The target is LolD, the ATP-binding protein of the lipoprotein-releasing system, from Actinomyces.

Target sequence: MLTATGIVKDYPGAPKVLDTIDLTVPEGQFLAIMGPSGSGKSTLLHVLSGMEPPTRGVVDLDGQDLTELPDKKLAALRLRRLGFVFQQPRLLAGLSLRDNVALPGLLARSEAREVIARRADDLLRAMGVAGVSDHRPSEVSGGQLQRASICRALINGARTIMGDEPTGALNRASAEQVLDLLGAVHREGRTLVIVTHDAQVAARADRVLALVDGRIAADLELGTRPEDYDESVRGERVCAVTEVMSAVGV

The binder is a minibinder of 64 residues, and its starting sequence is the first reference: MPKEDEKESWESIMKLLKIALKKLDKNTPEYYEFKQVFEALYDDYKDGDIDDEDIIFEVMKIIF

Co-folded model of the target and the binder:
């Protein structure tokens, strides 16, 4: 379970980018955070994940207060407990997809190298990119690259996956494939927290927050998405998201 | 309990980072930022005095 209590985030010259956020993300929930550019949604994701400290308040992940940890301990926790999928995949350009996926597993040093290598190959196969596992990031499509990023996020068995606009740089067909894979990861019982500006993406979530000027302006419960996500169900959920966002002036 | 397995694993990570650095375009700020962090880390690693948490912390800066 992920909780944020009284979260404030200031930057020099930009006070209260987050202005008193209270949030509980139950284990296994798919949460989408929406808001306009400058609303603080990426900042909130970074604070929730321990990538940036809050100015005030507490973030707790499964009973561990992240805001009490020294930076080195926090990095080790992120390595083992969190998976991250960025809009621009941050895979190392000189390494194959396989080596990129394996690297956090090797860094965690909790399992033998051959176990990590087999898991990396299994993940790449499950995400449909086994055929390009020996290719470098520059040698594959953006959709394949994001699928490899999901593999990397999973290599250490993280129960919580964070996505910062994970499909924002993809064409529609590739975005749908990546979202279907993230949906499958979530349905296996993982917590998923995604920031997005796209109502189509948010409509796939169990719950949608609207963030405006660093505050939670709306909190919409969509409920568990049916596996049979046909056009009718999708249309109803997208409509609900769009209405909420319109109501708060987004 | 020997640290040989742990030492071997860190050497594998350093080799992967060397490969990654070698393939970067030397005419980019990214290359010099990566190189600076990696070479400082590698020197500390070869000295044998660096904490495992320090290694993790520095490598996490490189891979993210």
């Amino acid at each position: 379970m992920l909780t944020a209590t009284g979260i404030v985030k200031d930057y020099p010259g930009a006070p209260k980018v987050l202005d008193t956020i209270d949030l509980t993300v139950p284990e296994g929930q798919f949460l989408a955070i929406m808001g306009p550019s400058g609303s603080g949604k990426s900042t909130l994701l970074h604070v929730l994940s321990g990538m940036e400290p809050p100015t005030r308040g507490v973030v707790d992940l499964d009973g561990q207060d992240l805001t009490e940890l020294p930076d080195k301990k926090l990095a080790a926790l992120r390595l083992r407990r969190l998976g991250f999928v960025f809009q621009q995949p941050r895979l190392l350009a000189g390494l194959s997809l396989r080596d990129n996926v394996a690297l956090p597993g090797l860094l965690a040093r909790s399992e033998a190298r051959e176990v990590i290598a087999r898991r990396a190959d299994d993940l790449l196969r499950a995400m449909g990119v086994a055929g390009v596992s020996d290719h470098r990031p520059s040698e594959v499509s953006g959709g394949q690259l994001q699928r490899a990023s999901i593999c990397r996020a999973l290599i250490n068995g993280a129960r919580t996956i964070m996505g910062d606009e994970p499909t924002g740089a993809l064409n529609r067909a590739s975005a749908e494939q990546v979202l279907d894979l993230l949906g499958a990861v979530h349905r296996e019982g993982r917590t998923l927290v995604i920031v997005t500006h796209d109502a189509q993406v948010a409509a796939r979530a169990d719950r949608v927050l609207a963030l405006v000027d660093g505050r939670i302006a709306a909190d919409l419960e969509l409920g568990t998405r049916p596996e049979d996500y046909d056009e009718s169900v999708r249309g109803e959920r997208v409509c609900a998201v769009t209405e909420v966002m319109s109501a708060v002036g987004v | 309990m020997p640290k040989e397995d742990e030492k071997e694993s860190w050497e594998s990570i350093m080799k992967l980072l060397k490969i990654a650095l070698k393939k970067l375009d030397k005419n980019t700020p990214e290359y010099y930022e990566f190189k600076q962090v990696f070479e400082a880390l590698y020197d500390d690693y070869k000295d044998g005095d660096i904490d495992d948490e320090d290694i993790i912390f520095e490598v996490m800066k490189i891979i993210f």

Every structure here is a prediction, and every change in binding comes from a computational model that scores those predicted interfaces, so nothing was measured in a laboratory.

Trial 1 joined two swaps, I13M in the binder's helix 1 and F57Y in its helix 3. I13M + F57Y was predicted to strengthen binding to the target, by a plain margin. In the starting design, I13 packed on the target's L107; M13 touched both L103 and L107. At position 57, the tyrosine kept the phenylalanine's contacts with the target's D71 and K72. Elsewhere, the binder's S12 and L16 gained contacts with L106 and L103, while W10 lost its contacts with L107 and R109. Methionine's long, flexible, greasy side chain probably suits this leucine-rich surface, but the two swaps came together and the credit cannot be divided. The design with M13 and Y57 became the reference.

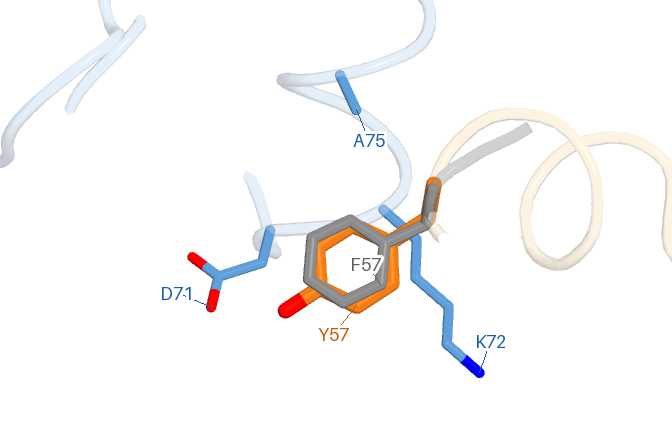
Trial 1, F57Y: the old side chain is gray, the new one orange, and the target's D71, K72 and A75 are blue. The close-ups each come from a single predicted structure, whose polar contacts are dashed; the text goes by what most predictions agree on, which may be fewer bonds.

Trial 2 tested L17D in helix 1 with I63H in helix 3. What L17D + I63H was predicted to do to binding was weaken it, and by a large margin. In the reference, L17 only grazed the target's L103, while I63 sat against L92 and L103. With the swaps in place, the model could no longer settle the binder on the target with any confidence. A likely reason is polarity: aspartate brings a charge and histidine a polar ring to a surface made largely of leucine. The reference stood.

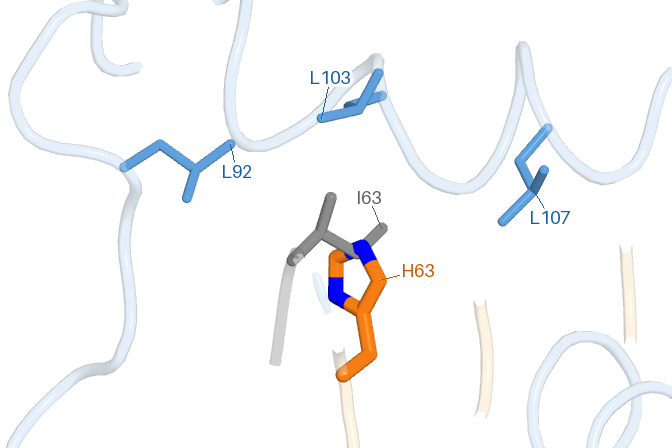
Trial 2, I63H: the variant is laid onto the earlier design's pose, near the target's L92, L103 and L107.

Trial 3 returned to position 63 with I63V and added K23P in helix 1. Binding with K23P + I63V was predicted to worsen greatly. K23 had rested on the target's G94 and I63 on L92 and L103, and neither contact could be placed reliably afterward. Valine is still greasy, only smaller than isoleucine, so proline is the stronger suspect: it tends to disrupt a helix, and position 23 lies in one. The pairing leaves that unproven, and the reference was kept.

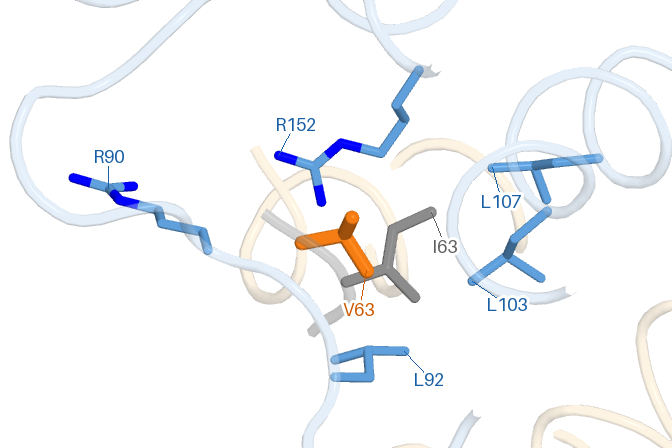
Trial 3, I63V: position 63 is shown with the target's R90, L92, L103, L107 and R152.

Trial 4 made two swaps in helix 3, E53P and I56T. E53P + I56T was predicted to weaken binding to the target severely. E53 had formed a salt bridge with the target's K73; P53 made only slight contact with K72. I56 had packed on A75, A76, L79 and L107, and T56 kept L107 alone. The binder's D52 also lost its salt bridge with R109. The losses fit the chemistry, since proline has no charge to offer a lysine and threonine is smaller and more polar than isoleucine. Which swap cost more is unknown, and the reference did not change.

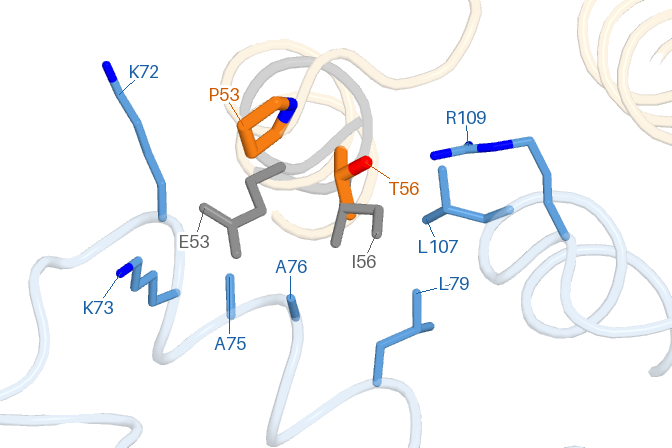
Trial 4, I56T and E53P: both positions are shown with the target's K72, K73, A75, A76, L79, L107 and R109.

Trial 5 made a single swap, I63Y, in helix 3. What I63Y was predicted to do to binding was weaken it, again by a large margin. Isoleucine had packed on the target's L92 and L103; with tyrosine, the model found no arrangement it could trust. Because nothing else changed, this loss belongs to position 63 itself. Tyrosine is bulkier than isoleucine and carries a polar hydroxyl, and either feature could spoil the fit against the two leucines. The reference kept I63.

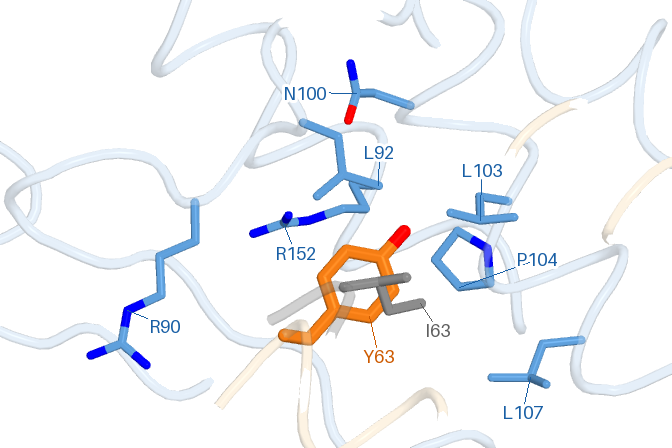
Trial 5, I63Y: the swap is shown with the target's R90, L92, N100, L103, P104, L107 and R152.

Trial 6 put two modest swaps side by side in helix 3, D52E and I55L. Binding with D52E + I55L was predicted to worsen greatly. D52 had formed a salt bridge with the target's R109, and I55 had made only faint contact with L107 and R109. Neither new side chain could be placed with confidence. Glutamate keeps aspartate's negative charge but is longer, so if position 52 was to blame, length is a likelier cause than charge. The trial cannot separate the two swaps, and the reference stayed.

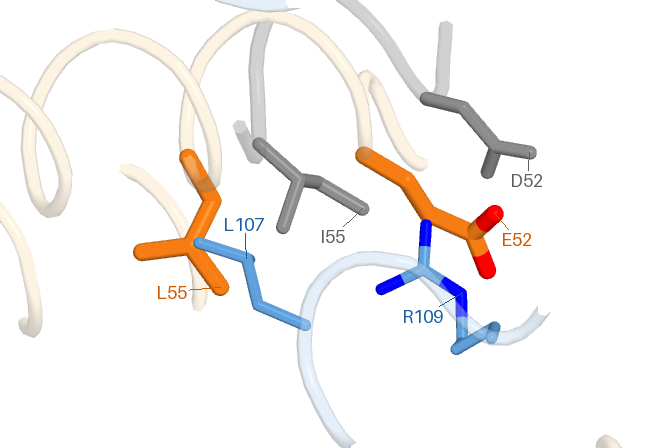
Trial 6, D52E and I55L: the variant is laid onto the earlier design's pose, near the target's L107 and R109.

Trial 7 made one swap in helix 1, L16Y. L16Y was predicted to weaken binding to the target by a large margin. Leucine had packed on the target's L95, D99 and L103, and with tyrosine there the model lost its confident placement of the binder. As a lone swap, it puts the loss squarely on position 16. The likely problem is a large ring with a polar hydroxyl where a compact greasy side chain had fitted. L16 remained in the reference.

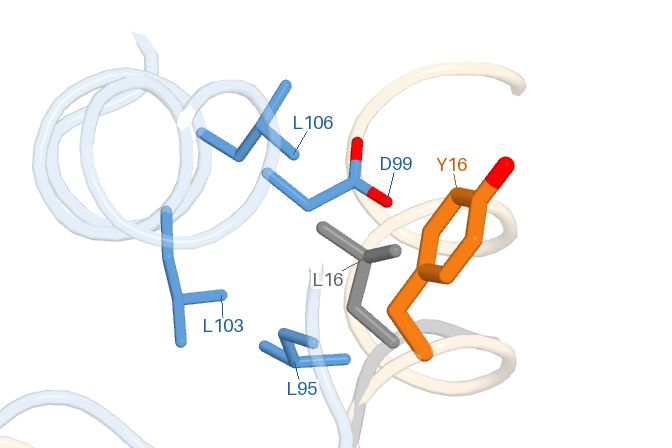
Trial 7, L16Y: the variant is laid onto the earlier design's pose, near the target's L95, D99, L103 and L106.

Trial 8 combined M1N, in the loop at the start of the chain, with M13F in helix 1. What M1N + M13F was predicted to do to binding was weaken it greatly. M1 had packed on the target's R109 and E111, and N1 held no lasting contact. F13, by contrast, kept L103 and L107 and added L106, and the binder's E6, S9 and W10 gained contacts too. The loss at position 1 may have contributed, but the contacts as a whole do not explain so large a drop. M1 and M13 were retained.

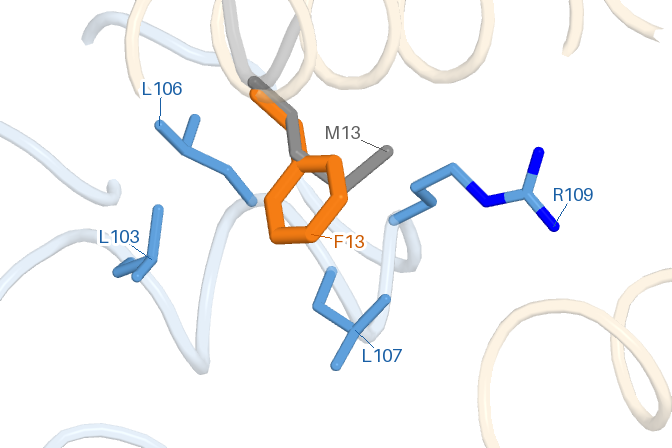
Trial 8, M13F: phenylalanine is shown with the target's L103, L106, L107 and R109.

Trial 9 changed one residue, L24M, in the loop after helix 1. Binding with L24M was predicted to improve, by a plain margin. Neither the leucine nor the methionine made steady contact with the target. The one recorded gain was elsewhere, where the binder's L17 came to pack on the target's L103. The swap earns the credit, being alone, but its mechanism is unclear; any effect is presumably indirect. M24 joined M13 and Y57 in the reference.

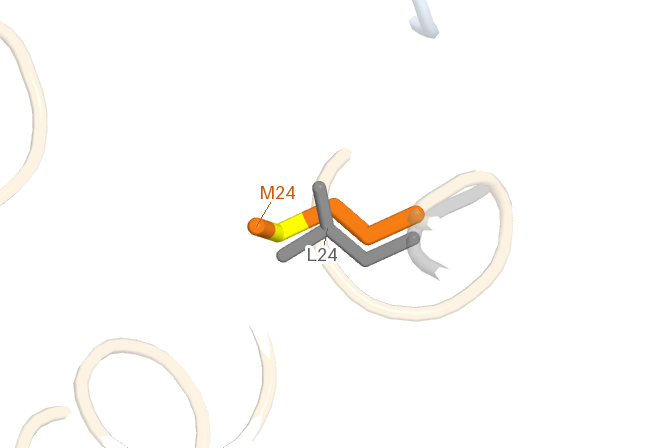
Trial 9, L24M: the swap is shown alone, since no target residue lies close enough to be drawn.

Trial 10 swapped two neighboring acids in helix 3, E53R and D54E. E53R + D54E was predicted to weaken binding to the target by a large margin. E53 had bridged to the target's K73, and D54 to K72. Neither replacement could be placed reliably. The plainest suspect is R53, which sets a positive charge near a positive lysine, whereas E54 at least keeps its negative charge. The reference kept both original acids.

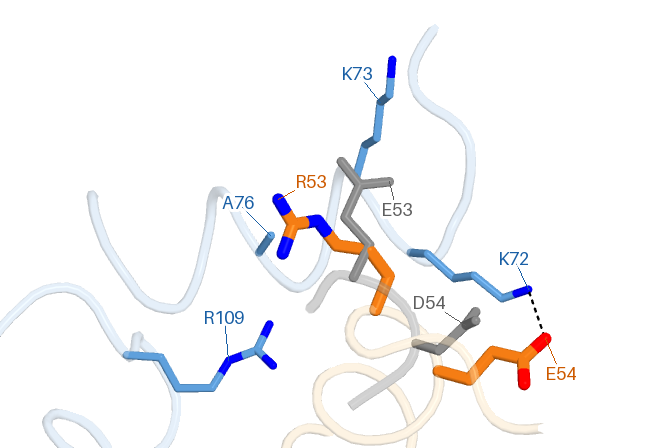
Trial 10, E53R and D54E: the two positions are shown with the target's K72, K73, A76 and R109.

Trial 11 tried D54E again, this time with I55Q beside it in helix 3. What D54E + I55Q was predicted to do to binding was leave it about as it was. E54 made only slight contact with the target's K72, losing aspartate's salt bridge. Q55 gained a hydrogen bond to R109, which I55 had scarcely touched. The new bond may have offset the lost one. The result also suggests that D54E was not the main fault in trial 10. With no gain, the reference was left alone.

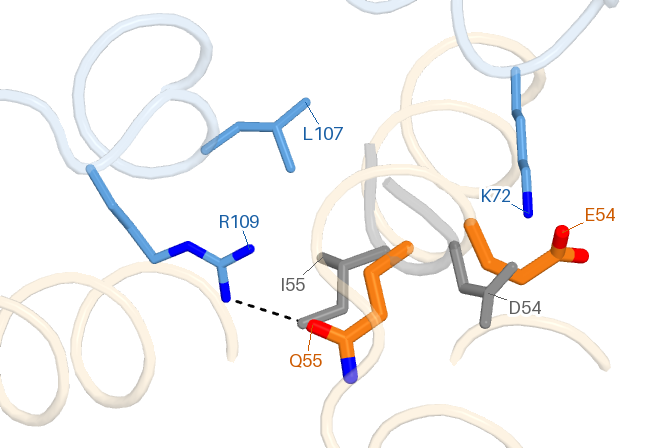
Trial 11, D54E and I55Q: the swaps are shown with the target's K72, L107 and R109.

Trial 12 made the single swap D5E in helix 1. Binding with D5E was predicted to hold. D5 had packed on the target's A112, and E5 only brushed against it. The charge was the same and the contact with a small alanine was probably worth little, which would explain why thinning it cost nothing noticeable. D5 stayed in the reference.

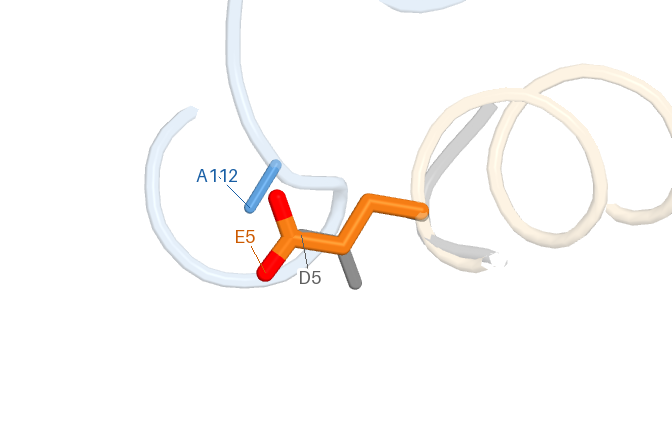
Trial 12, D5E: the swap is shown with the target's A112.

Trial 13 placed two larger side chains in helix 1, E8W and A20L. E8W + A20L was predicted to weaken binding to the target greatly. E8 had sat near the target's E114, a like charge. W8 packed on R109 and R113, and its backbone made a hydrogen bond to R109. A20 had packed on L92 and L95, but L20 made only faint contact with L95 and L103, and the whole binder shifted. The binder's M1 lost R109 and E111. Leucine may simply be too big for alanine's place, though W8 cannot be cleared. The reference was unchanged.

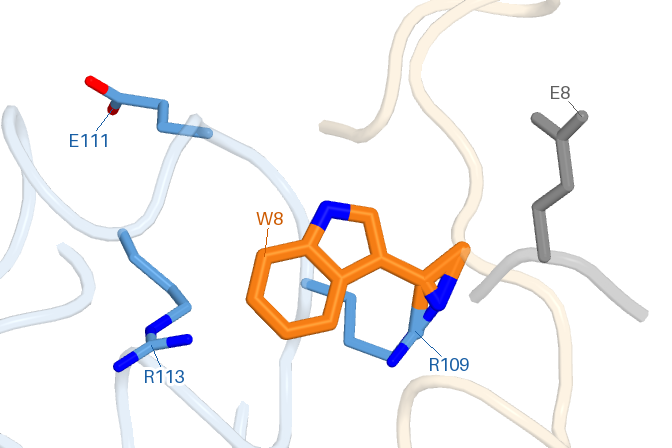
Trial 13, E8W: the old binder is laid onto the new pose, near the target's R109, E111 and R113.

Trial 14 replaced two serines in helix 1, S9H and S12E. What S9H + S12E was predicted to do to binding was strengthen it, by a plain margin. S9 had packed only on the target's R109; H9 packed on L106, R109, A112 and R113, and its side chain made a hydrogen bond to the backbone of E111. E12 kept serine's contact with L106 and added a salt bridge with R113. The binder's W10 also gained side-chain hydrogen bonds to the backbone of L106 and L107. Larger side chains, one of them negative beside an arginine, plausibly account for the gain, though its split is unknown. H9 and E12 entered the reference.

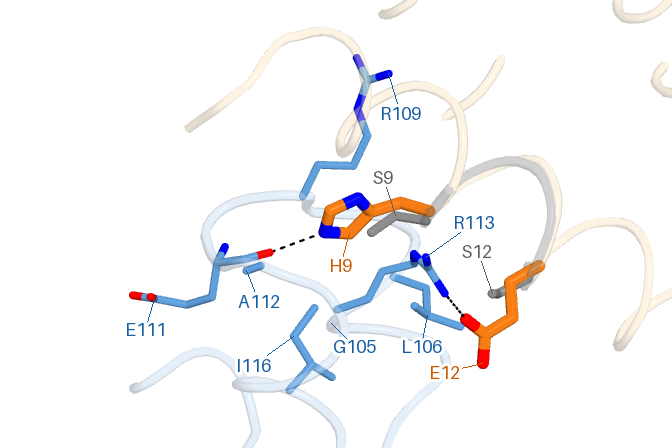
Trial 14, S9H and S12E: the swaps are shown with the target's G105, L106, R109, E111, A112, R113 and I116.

Trial 15 brought in two serines, M1S in the opening loop and Y57S in helix 3. Binding with M1S + Y57S was predicted to worsen, plainly though not drastically. M1 had packed on the target's E111, and S1 held nothing steady. Y57 had covered D71 and K72, and S57 kept only K72. W10 lost its hydrogen bonds to the backbone of L106 and L107. Serine is probably too small to replace either side chain's contacts. The reference kept M1 and Y57.

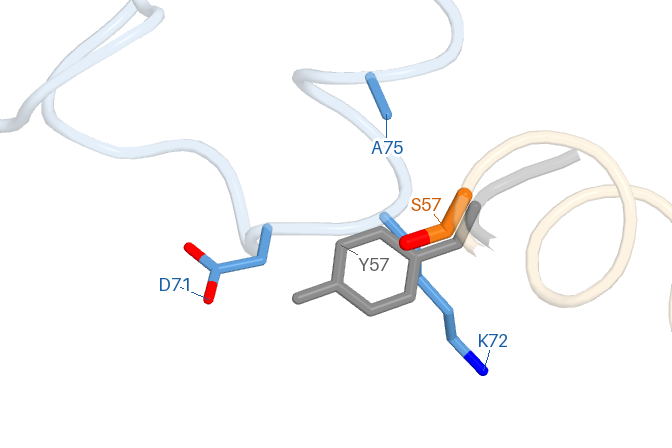
Trial 15, Y57S: the swap is shown with the target's D71, K72 and A75.

Trial 16 made one swap in helix 3, K61G. K61G was predicted to leave binding to the target about unchanged. Neither lysine nor glycine made steady contact with the target, so there was little at the interface to lose. K61 stayed.

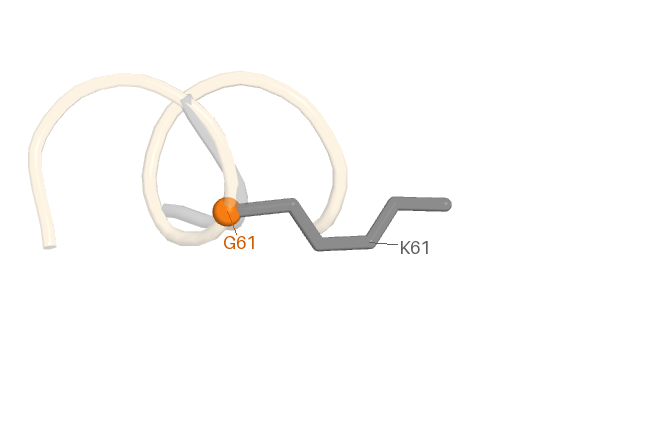
Trial 16, K61G: the swap is shown alone, since no target residue lies close enough to be drawn.

Trial 17 introduced two asparagines, K23N in helix 1 and D54N in helix 3. What K23N + D54N was predicted to do to binding was weaken it by a large margin. N23 still packed on the target's G94. N54 still touched K72 and made a hydrogen bond to it, but without a charge it could not keep the salt bridge. W10 lost its contact with L107 and both backbone hydrogen bonds. The missing charge at 54 may matter, yet trial 11 lost the same bridge at no net cost, so the contacts leave the size of this drop partly unexplained. The reference held.

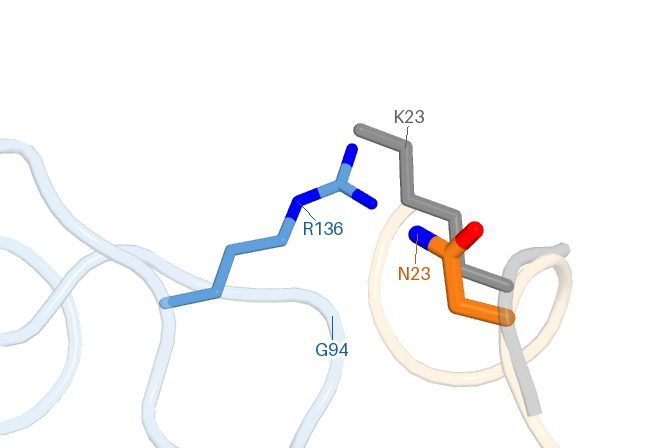
Trial 17, K23N: the swap is shown with the target's G94 and R136.

Trial 18 paired E30Q in helix 2 with F64Q at the end of the chain. Binding with E30Q + F64Q was predicted to worsen greatly. Position 30 touched nothing on the target before or after. F64 had packed on the target's P104 and R152; Q64 packed on M51 instead and made a hydrogen bond to R78, while the backbone at 64 kept its hydrogen bond to R90. W10 again lost its hydrogen bonds to L106 and L107. Trading a greasy aromatic ring for a polar side chain is the likeliest cause. The reference kept E30 and F64.

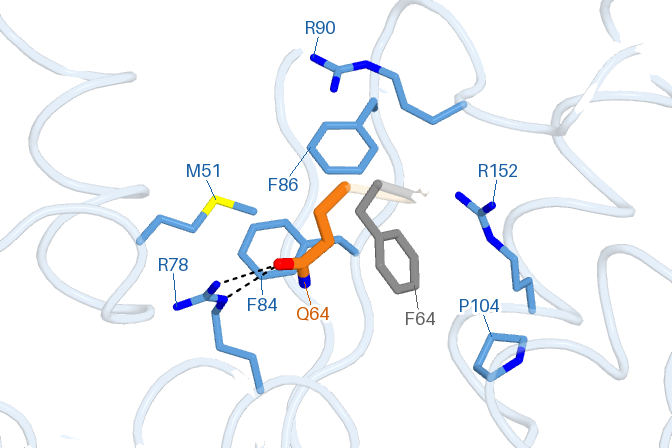
Trial 18, F64Q: the swap is shown with the target's M51, R78, F84, F86, R90, P104 and R152.

The best design overall was therefore the one from trial 14, which carries I13M, F57Y, L24M, S9H and S12E and is predicted to bind far better than the start: MPKEDEKEHWEEMMKLLKIALKKMDKNTPEYYEFKQVFEALYDDYKDGDIDDEDIIYEVMKIIF

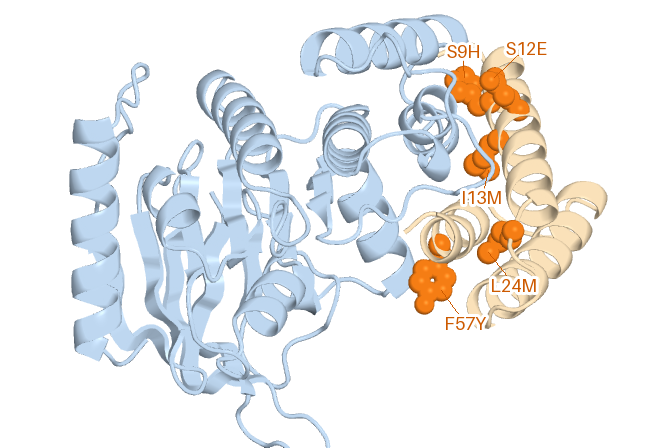
The whole final complex, with the target in pale blue, the binder in pale orange and the side chains that differ from the start as orange spheres.

What the predictions favor for this target is a greasy core ringed by acids. The core comes from the binder's helices 1 and 3, where M13, L16, I19, A20, I56, V59, M60 and I63 meet the target's leucines, chiefly L92, L95, L103, L106 and L107. These positions want greasy side chains of the right size. Tyrosine failed on its own at both 16 and 63, and polar or differently sized replacements at 20, 56 and 63 appeared only in losing pairs. F64 adds an aromatic contact on P104 and R152 that glutamine did not replace.

Around that core, the target offers positive charges that call for negative partners: E8 and E12 for R113, D52 for R109, E53 for K73 and D54 for K72. Arginine or proline at 53 looks unwise, although both were tried only alongside other swaps. Position 54 is less clear, since glutamate was tolerated in one pair and asparagine was not in another. H9 and W10 add side-chain hydrogen bonds to the target's backbone, and the W10 bonds were missing in all three losing trials that followed their appearance.

Positions 5 and 61 tolerated the swaps tried, so they offer room for change. The gain from L24M, far from any steady contact, is a reminder that the contacts do not account for everything. The main things to avoid are polar groups or excess bulk against the leucines, positive charge facing the lysines, and proline within the binding helices.